# Mutations in a minibinder against a Lysobacter cassette protein

The target was a putative integron gene cassette protein from Lysobacter antibioticus.

Target sequence: MLMLPATVLTLLQVTDAEDAYQAIVDDEFVDEGQPCVFWVDWREDEQDIVLYVESILRTGSLHSEVVECGSELGYEMYISLFDRREQVPLVGDVADRHHALVTLNRILHPEHEIRWCVDSDGSDTLAFVVLPNSAWMEAEEQFPDAVRRRFGKIYGRPNLFTDSPSAIRASLNLSNGP

Starting binder: GIDYSPRSMLFIEELINSPNPEYYIRQIKRARPSSEIGRMIKEASKQLSEEEFLEYAREQYERYLRQKAQ

Co-folded model of the target and the binder:
Amino acid sequence: MLMLPATVLTLLQVTDAEDAYQAIVDDEFVDEGQPCVFWVDWREDEQDIVLYVESILRTGSLHSEVVECGSELGYEMYISLFDRREQVPLVGDVADRHHALVTLNRILHPEHEIRWCVDSDGSDTLAFVVLPNSAWMEAEEQFPDAVRRRFGKIYGRPNLFTDSPSAIRASLNLSNGP
Amino acid sequence: GIDYSPRSMLFIEELINSPNPEYYIRQIKRARPSSEIGRMIKEASKQLSEEEFLEYAREQYERYLRQKAQ
């Protein structure tokens, strides 16, 4: 059984950032393969991010809900997967796209992980890949330097939508930059 | 009016202060912006020379700062 999607294999093997970017864009056009890339813009509805991840993983269970309540924002958001339920720590601004991604990684653990496609950087829309952790482990074993170069792990900080591009690269020890 | 997406403007700020603008210009040219300002910047990057684009970028950043100060 093939552990790595074609898009990921291409990303791990190309040397040129332009070819890497093109592979990210081309993921939606893979013939009979499963897409593994999703895009998040700076005004993305956080619930749509959860839908994009479910459309790739097809768990039948990953979903979100928004509950009106007496909080400062007037609502709270939760992500659920089977018996697991996690609250997204919304603050009501652009940072929440990142908070949703971090929360998704918490609820997907240990079965899957989302990582940032570093070569998608350049404006207000970013690309991400979600894979089973076994696929990430295989990629790290076969292509350890390429995984570090092409994919950024998503931590609570830096925030990919609000921190400066250079601060993000420095914090993640990325070599793809000026 | 122009909707100044924060991440587009963070990228522009780094571009105009960088000793290596070619890297940022290349990233801007290939990006998939969803905001009006992001699309305008990308289009300008494709139509203007590097020198003209840097001037355009500085101008947009100054306009952004003035709008933000209000």
């Amino acid at each position: 059984m093939l552990m790595l999607p074609a898009t990921v294999l291409t990303l791990l093997q190309v040397t040129d950032a332009e070819d890497a970017y093109q592979a990210i864009v081309d993921d939606e056009f893979v013939d009979e393969g499963q897409p593994c890339v999703f895009w998040v813009d700076w005004r993305e509805d956080e619930q749509d991010i959860v839908l994009y991840v479910e459309s790739i993983l097809r768990t039948g269970s990953l979903h979100s809900e928004v509950v009106e309540c007496g909080s400062e924002l007037g609502y709270e958001m939760y992500i659920s997967l089977f018996d697991r339920r996690e609250q997204v720590p919304l603050v009501g601004d652009v940072a929440d796209r990142h908070h949703a991604l971090v929360t998704l990684n918490r609820i997907l653990h240990p079965e899957h992980e989302i990582r940032w496609c570093v070569d998608s950087d350049g404006s207000d829309t970013l690309a991400f890949v979600v894979l089973p952790n076994s696929a990430w482990m295989e990629a790290e074993e076969q292509f350890p330097d390429a995984v570090r170069r092409r994919f950024g792990k998503i931590y609570g900080r830096p925030n990919l939508f609000t921190d400066s591009p250079s601060a993000i690269r420095a914090s993640l020890n990325l070599s793809n930059g000026p | 009016g122009i909707d100044y997406s924060p991440r587009s403007m963070l990228f522009i700020e780094e571009l105009i202060n960088s000793p290596n603008p070619e890297y940022y210009i290349r990233q801007i040219k290939r990006a998939r912006p969803s905001s009006e300002i992001g699309r305008m910047i990308k289009e300008a990057s494709k139509q203007l020379s590097e020198e003209e684009f840097l001037e355009y970028a500085r101008e947009q950043y100054e306009r952004y700062l003035r709008q933000k100060a209000q």

All structures and binding outcomes here were predicted by computation, and none was measured.

## Glutamate 14 to proline

This mutation in the binder's first helix ranked far lower than the starting design. Glu14 had hydrogen-bonded to target Ser164 and Ser166 and formed a salt bridge with Arg169. Proline cannot make these bonds and tends to distort helices, which may explain why the variant could not be placed reliably.

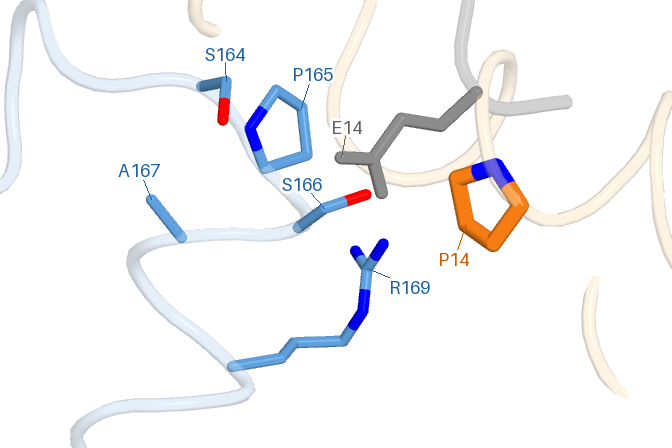
Glutamate 14 to proline near target Ser164, Ser166 and Arg169, with the old side chain gray, the new one orange and target residues blue. Dashes in these pictures mark polar contacts in a single prediction; some don't hold up in repeat predictions, and the text doesn't count them.

## Proline 6 to alanine and tyrosine 24 to glutamine

The model judged this variant much less likely to bind. Pro6, in the first helix, had rested on target Trp42, while Tyr24, in the second, had bonded to target Arg169 and lain against Pro178. No dependable complex emerged, and the loss of either ring could have been responsible.

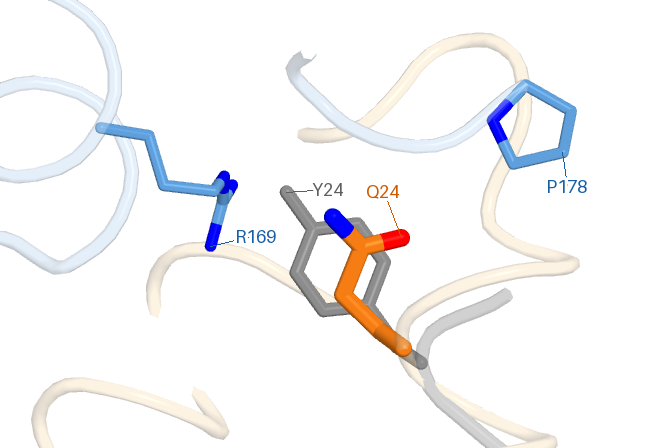
Tyrosine 24 to glutamine, with target Arg169 and Pro178.

## Arginine 7 to tyrosine, tyrosine 24 to phenylalanine and arginine 30 to lysine

These mutations together ranked worse. In the first helix, Tyr7 replaced a salt bridge to target Asp121 with a neutral hydrogen bond and lost the bonds to the Leu160 and Asp163 backbones. Phe24 lacked the hydroxyl that had reached target Arg169, and Lys30, in the second helix, kept target Tyr21 but left Ala17 and Glu18. The starting design remained the incumbent.

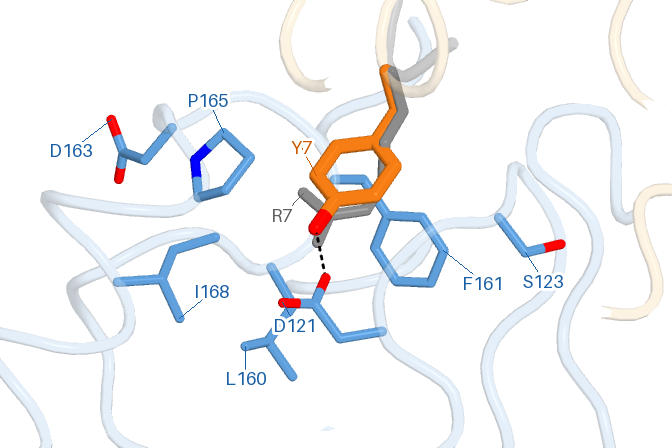
Arginine 7 to tyrosine, with target Asp121, Leu160, Phe161 and Asp163.

## Glutamine 27 to arginine

This second-helix mutation was expected to enhance affinity greatly, and the variant became the incumbent. Gln27 had bonded to the backbone of target Asp121, whereas Arg27 only grazed Ala17, Asp121 and Gly122. A positive charge may suit that acidic neighborhood, but such sparse contacts did not explain so large a gain.

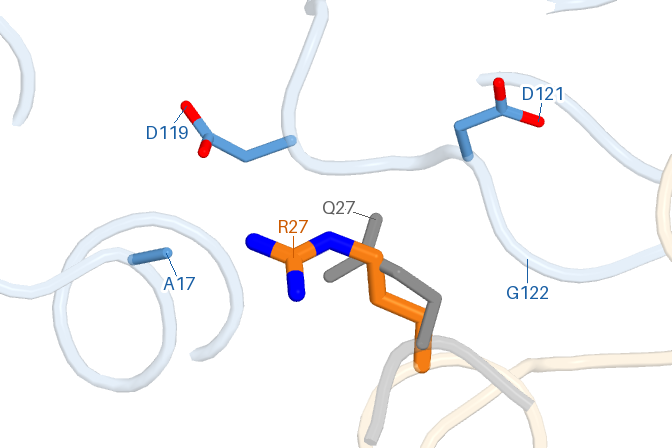
Glutamine 27 to arginine, with target Ala17, Asp119, Asp121 and Gly122.

## Glutamate 14 to aspartate

Shortening this side chain left the ranking essentially unchanged, and the incumbent stayed. Asp14 kept the hydrogen bonds to target Ser166 but lost the packing on Pro165 and the salt bridge to Arg169. The binder's Tyr23 gained a bond to that arginine, perhaps compensating.

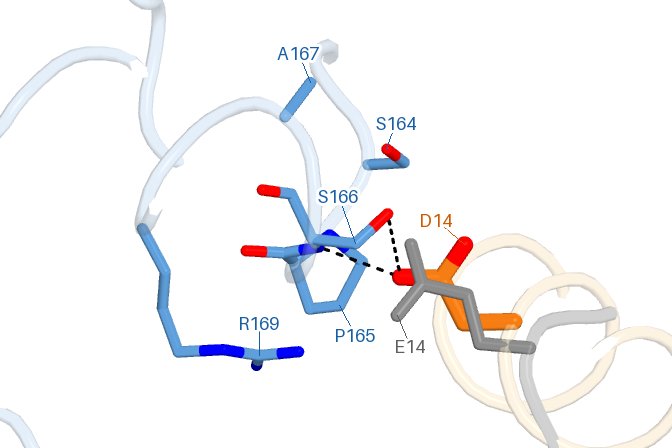
Glutamate 14 to aspartate, with target Pro165, Ser166 and Arg169.

## Serine 8 to tyrosine and leucine 10 to asparagine

This first-helix pair ranked higher and was carried forward. Ser8 had hydrogen-bonded to target Ser123 and Asp124, whereas Tyr8 laid its ring along Gly122, Ser123 and Asp124. Leu10 had leaned on target Thr162 and Ser164, and Asn10 instead bonded to the Thr162 backbone. An amide plausibly suits that polar loop, although the two contributions could not be separated.

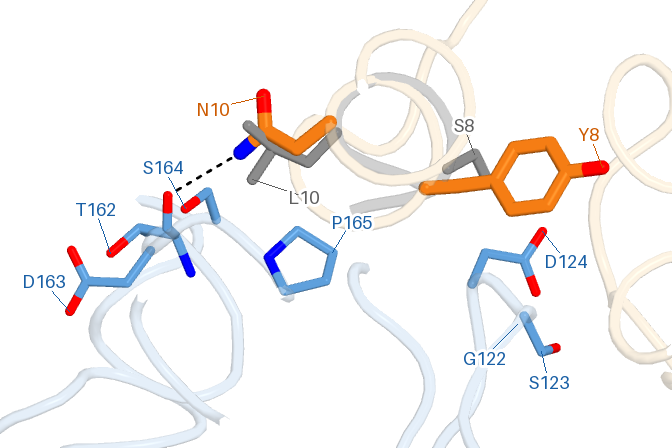
Serine 8 to tyrosine and leucine 10 to asparagine, with target Gly122, Ser123, Asp124 and Thr162.

## Serine 5 to isoleucine, arginine 7 to methionine and serine 34 to asparagine

A large reduction in affinity was predicted for this variant. Ile5, just before the first helix, kept target Trp42 but left Asp124. Met7 packed against target Leu126 and Phe161 but could not replace the salt bridge to Asp121. In the loop after the second helix, Asn34 lost the serine's side-chain bonds to target Arg43, Asp124 and Thr125. The combined loss of polar contacts probably outweighed the new packing.

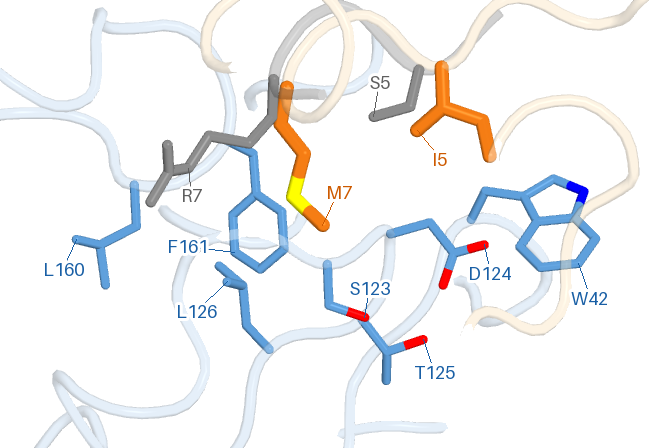
Serine 5 to isoleucine and arginine 7 to methionine, with target Trp42, Asp124, Leu126 and Phe161.

## Glutamate 14 to aspartate, with Tyr8 and Asn10 present

On the newer incumbent, this mutation ranked lower. Asp14 again held target Ser166 while losing Pro165 and Arg169, but this time the binder's Tyr23 gained no bond to the arginine. The cost of the shorter side chain thus seemed to depend on its surroundings.

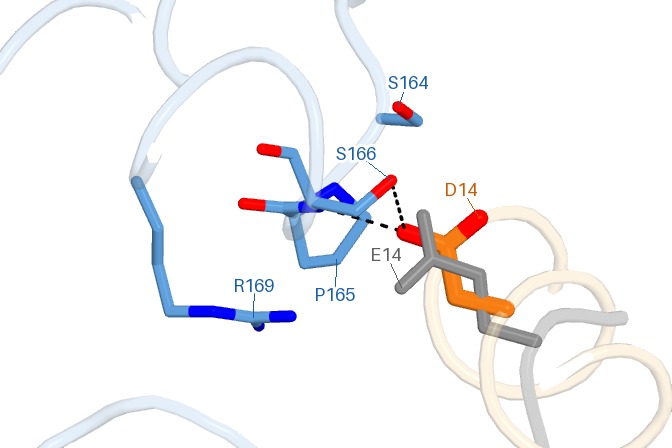
Glutamate 14 to aspartate, with target Ser164, Pro165, Ser166 and Arg169.

## Aspartate 3 to glycine, phenylalanine 11 to histidine and arginine 32 to lysine

By the model, this combination was far less likely to bind. Near the N-terminus, Asp3 had touched target Trp42 and paired with Arg43. Phe11, in the first helix, had covered target Gly122 and Pro165, and the loop residue Arg32 had contacted target Tyr21 and Val25. Removing a charge pair or making position 11 more polar may have hurt, but the variant's placement was too uncertain to tell.

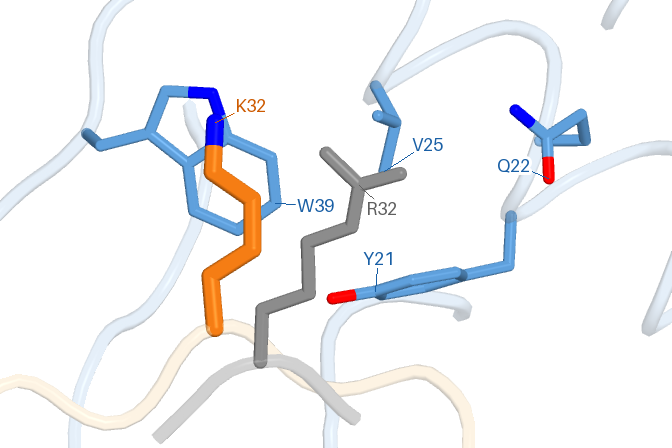
Arginine 32 to lysine, with target Tyr21, Val25 and Trp39.

## Phenylalanine 11 to methionine, tyrosine 23 to valine and glycine 38 to aspartate

This variant ranked better and became the incumbent. Met11 preserved the packing on target Gly122 and Pro165, and Val23, in the second helix, preserved that on target Gly177 and Pro178, suggesting that neither site required an aromatic ring. In the third helix, Gly38 had scarcely reached target Asp124. Asp38 bonded to its backbone, though at the price of bringing two negative charges together. No single mutation could be credited.

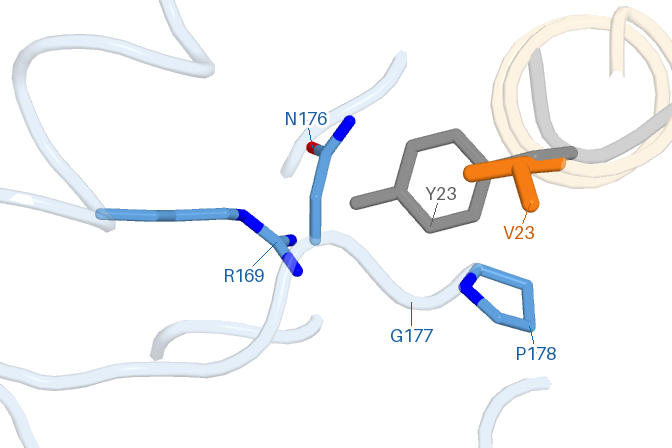
Tyrosine 23 to valine, with target Gly177 and Pro178.

## Asparagine 10 to glutamine and arginine 26 to leucine

The pair was expected to hurt binding severely. Asn10 had bonded to the backbone of target Thr162, a contact that a longer amide might miss. Arg26, in the second helix, had formed salt bridges with target Asp16 and Glu18, which leucine cannot do. Without a trustworthy complex, both explanations remained conjecture.

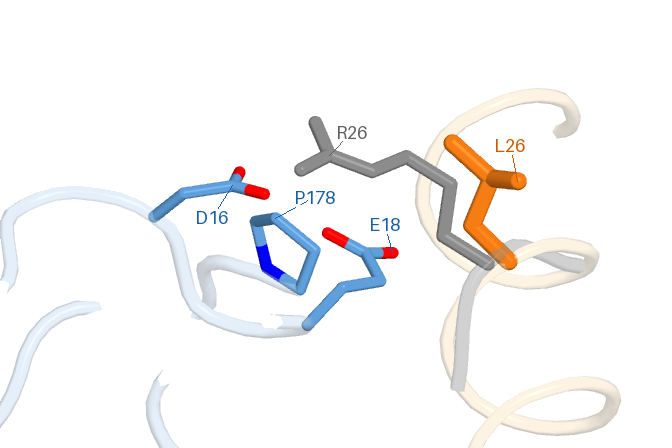
Arginine 26 to leucine, laid onto the earlier design's pose, with target Asp16, Glu18 and Pro178.

## Arginine 27 to tyrosine

This single mutation ranked far below the incumbent. By then, Arg27 formed a salt bridge with target Asp121 and hydrogen bonds to Asn176 and the Gly177 backbone, despite lying near the like-charged Arg169. Tyr27 contacted only target Pro178. The position therefore appeared to favor a long, positive side chain spanning both target loops.

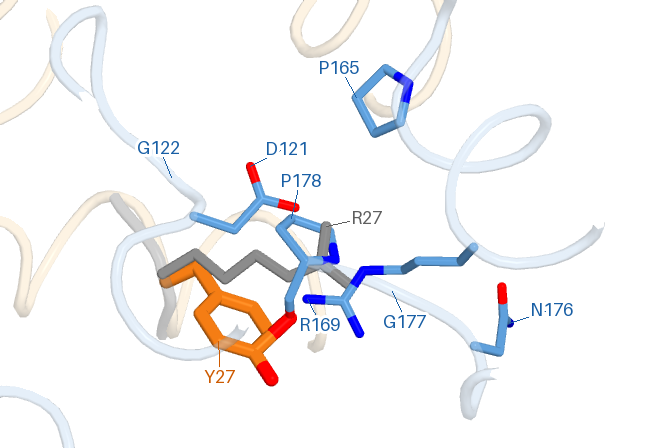
Arginine 27 to tyrosine, with target Asp121, Asn176, Gly177 and Pro178.

## Alanine 31 to glutamine and serine 34 to tyrosine

Enlarging these loop residues made binding much less likely in the model. Ala31 had fitted against target Tyr21, Gly122 and Ser123, while Ser34 had bonded to target Asp41 and Asp124. Crowding at either site was a plausible cause, although the prediction settled on no clear arrangement.

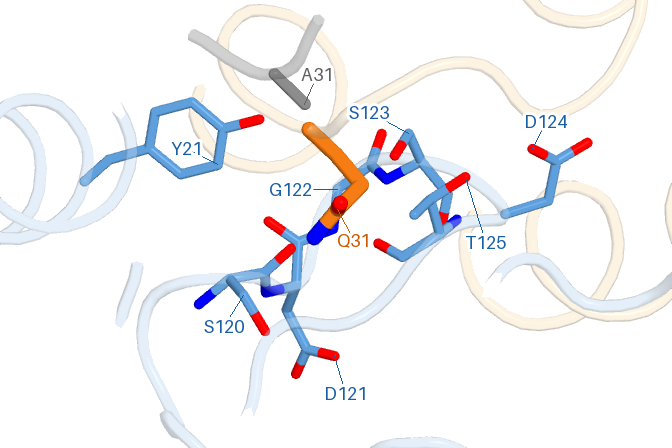
Alanine 31 to glutamine, laid onto the earlier design's pose, with target Tyr21, Gly122 and Ser123.

## Aspartate 3 to glutamate, tyrosine 8 to threonine and arginine 27 to glutamine

This variant ranked lower. Glu3 gained a salt bridge to target Arg43, and Thr8 exchanged packing on target Ser123 for a bond to the Asp124 backbone. Gln27 kept only target Pro178, losing Asp121, Asn176 and Gly177. Given the single mutations at position 27, losing that arginine was the likeliest cause.

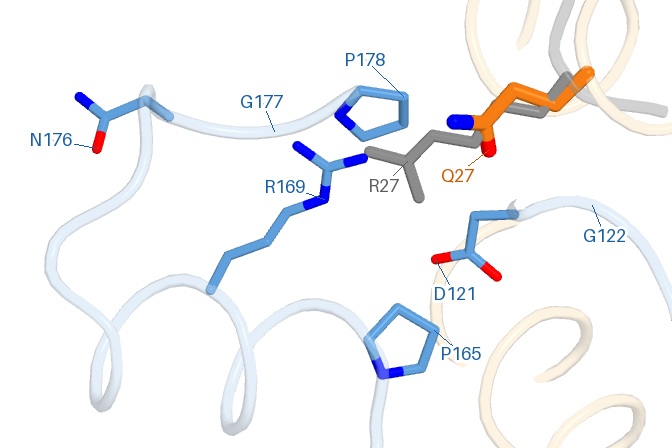
Arginine 27 to glutamine, with target Asp121, Asn176, Gly177 and Pro178.

## Valine 23 to leucine, proline 33 to methionine and serine 35 to arginine

These mutations were predicted to reduce affinity sharply, and yielded no reliable complex. Val23 had lain against target Gly177 and Pro178. In the loop, Pro33 had brushed target Ser123 and Ser35 had bonded to Asp124. Since position 23 had earlier accommodated tyrosine, a looser or more crowded loop seemed the more probable explanation.

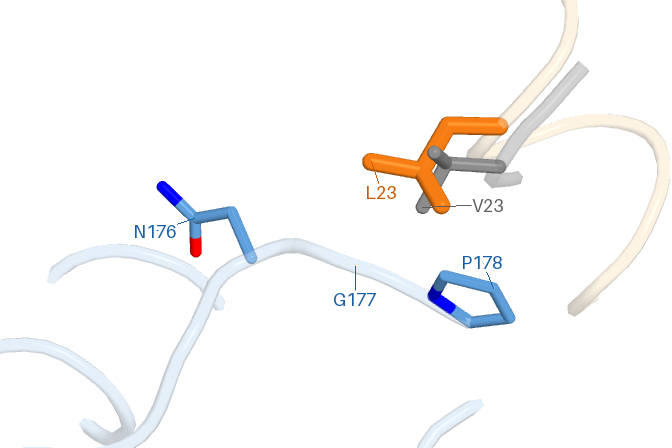
Valine 23 to leucine, with target Asn176, Gly177 and Pro178.

## The final design and the target's preferences

The best design overall carried Tyr8, Asn10, Met11, Val23, Arg27 and Asp38. It ranked far higher than the start, and its interface was predicted with confidence.

Final binder: GIDYSPRYMNMIEELINSPNPEVYIRRIKRARPSSEIDRMIKEASKQLSEEEFLEYAREQYERYLRQKAQ

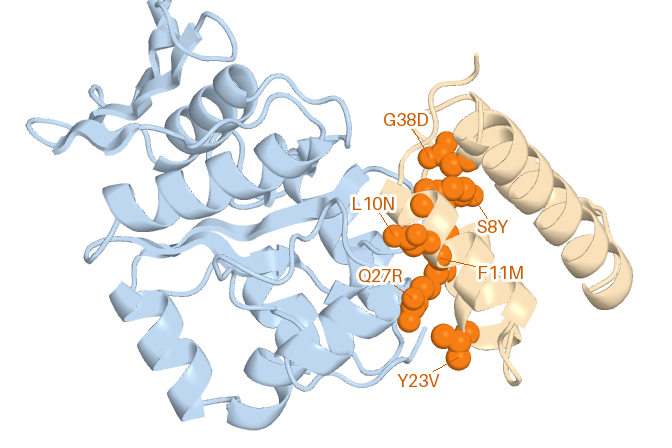
The final complex, with the target pale blue, the binder pale orange and the side chains that differ from the start as orange spheres.

The predictions favored arginine at binder position 27 most clearly, reaching target Asp121, Asn176 and Gly177. They also favored glutamate at 14, bonded to target Ser164 and Ser166, with aspartate at best its equal.

Evidence from combined mutations was less direct. It supported Arg7 against target Asp121 and Arg26 against target Asp16 and Glu18. It also favored nonpolar packing from binder positions 6, 11 and 23 onto target Trp42, Pro165 and Pro178 respectively, tyrosine at 8 and 24, asparagine at 10, and small residues at 31, 34 and 35 beside the target's Gly122 to Asp124 loop. The changes to avoid, by these predictions, were proline at 14, neutral replacements for the arginines at 7, 26 and 27, and added bulk in the binder's loop after the second helix.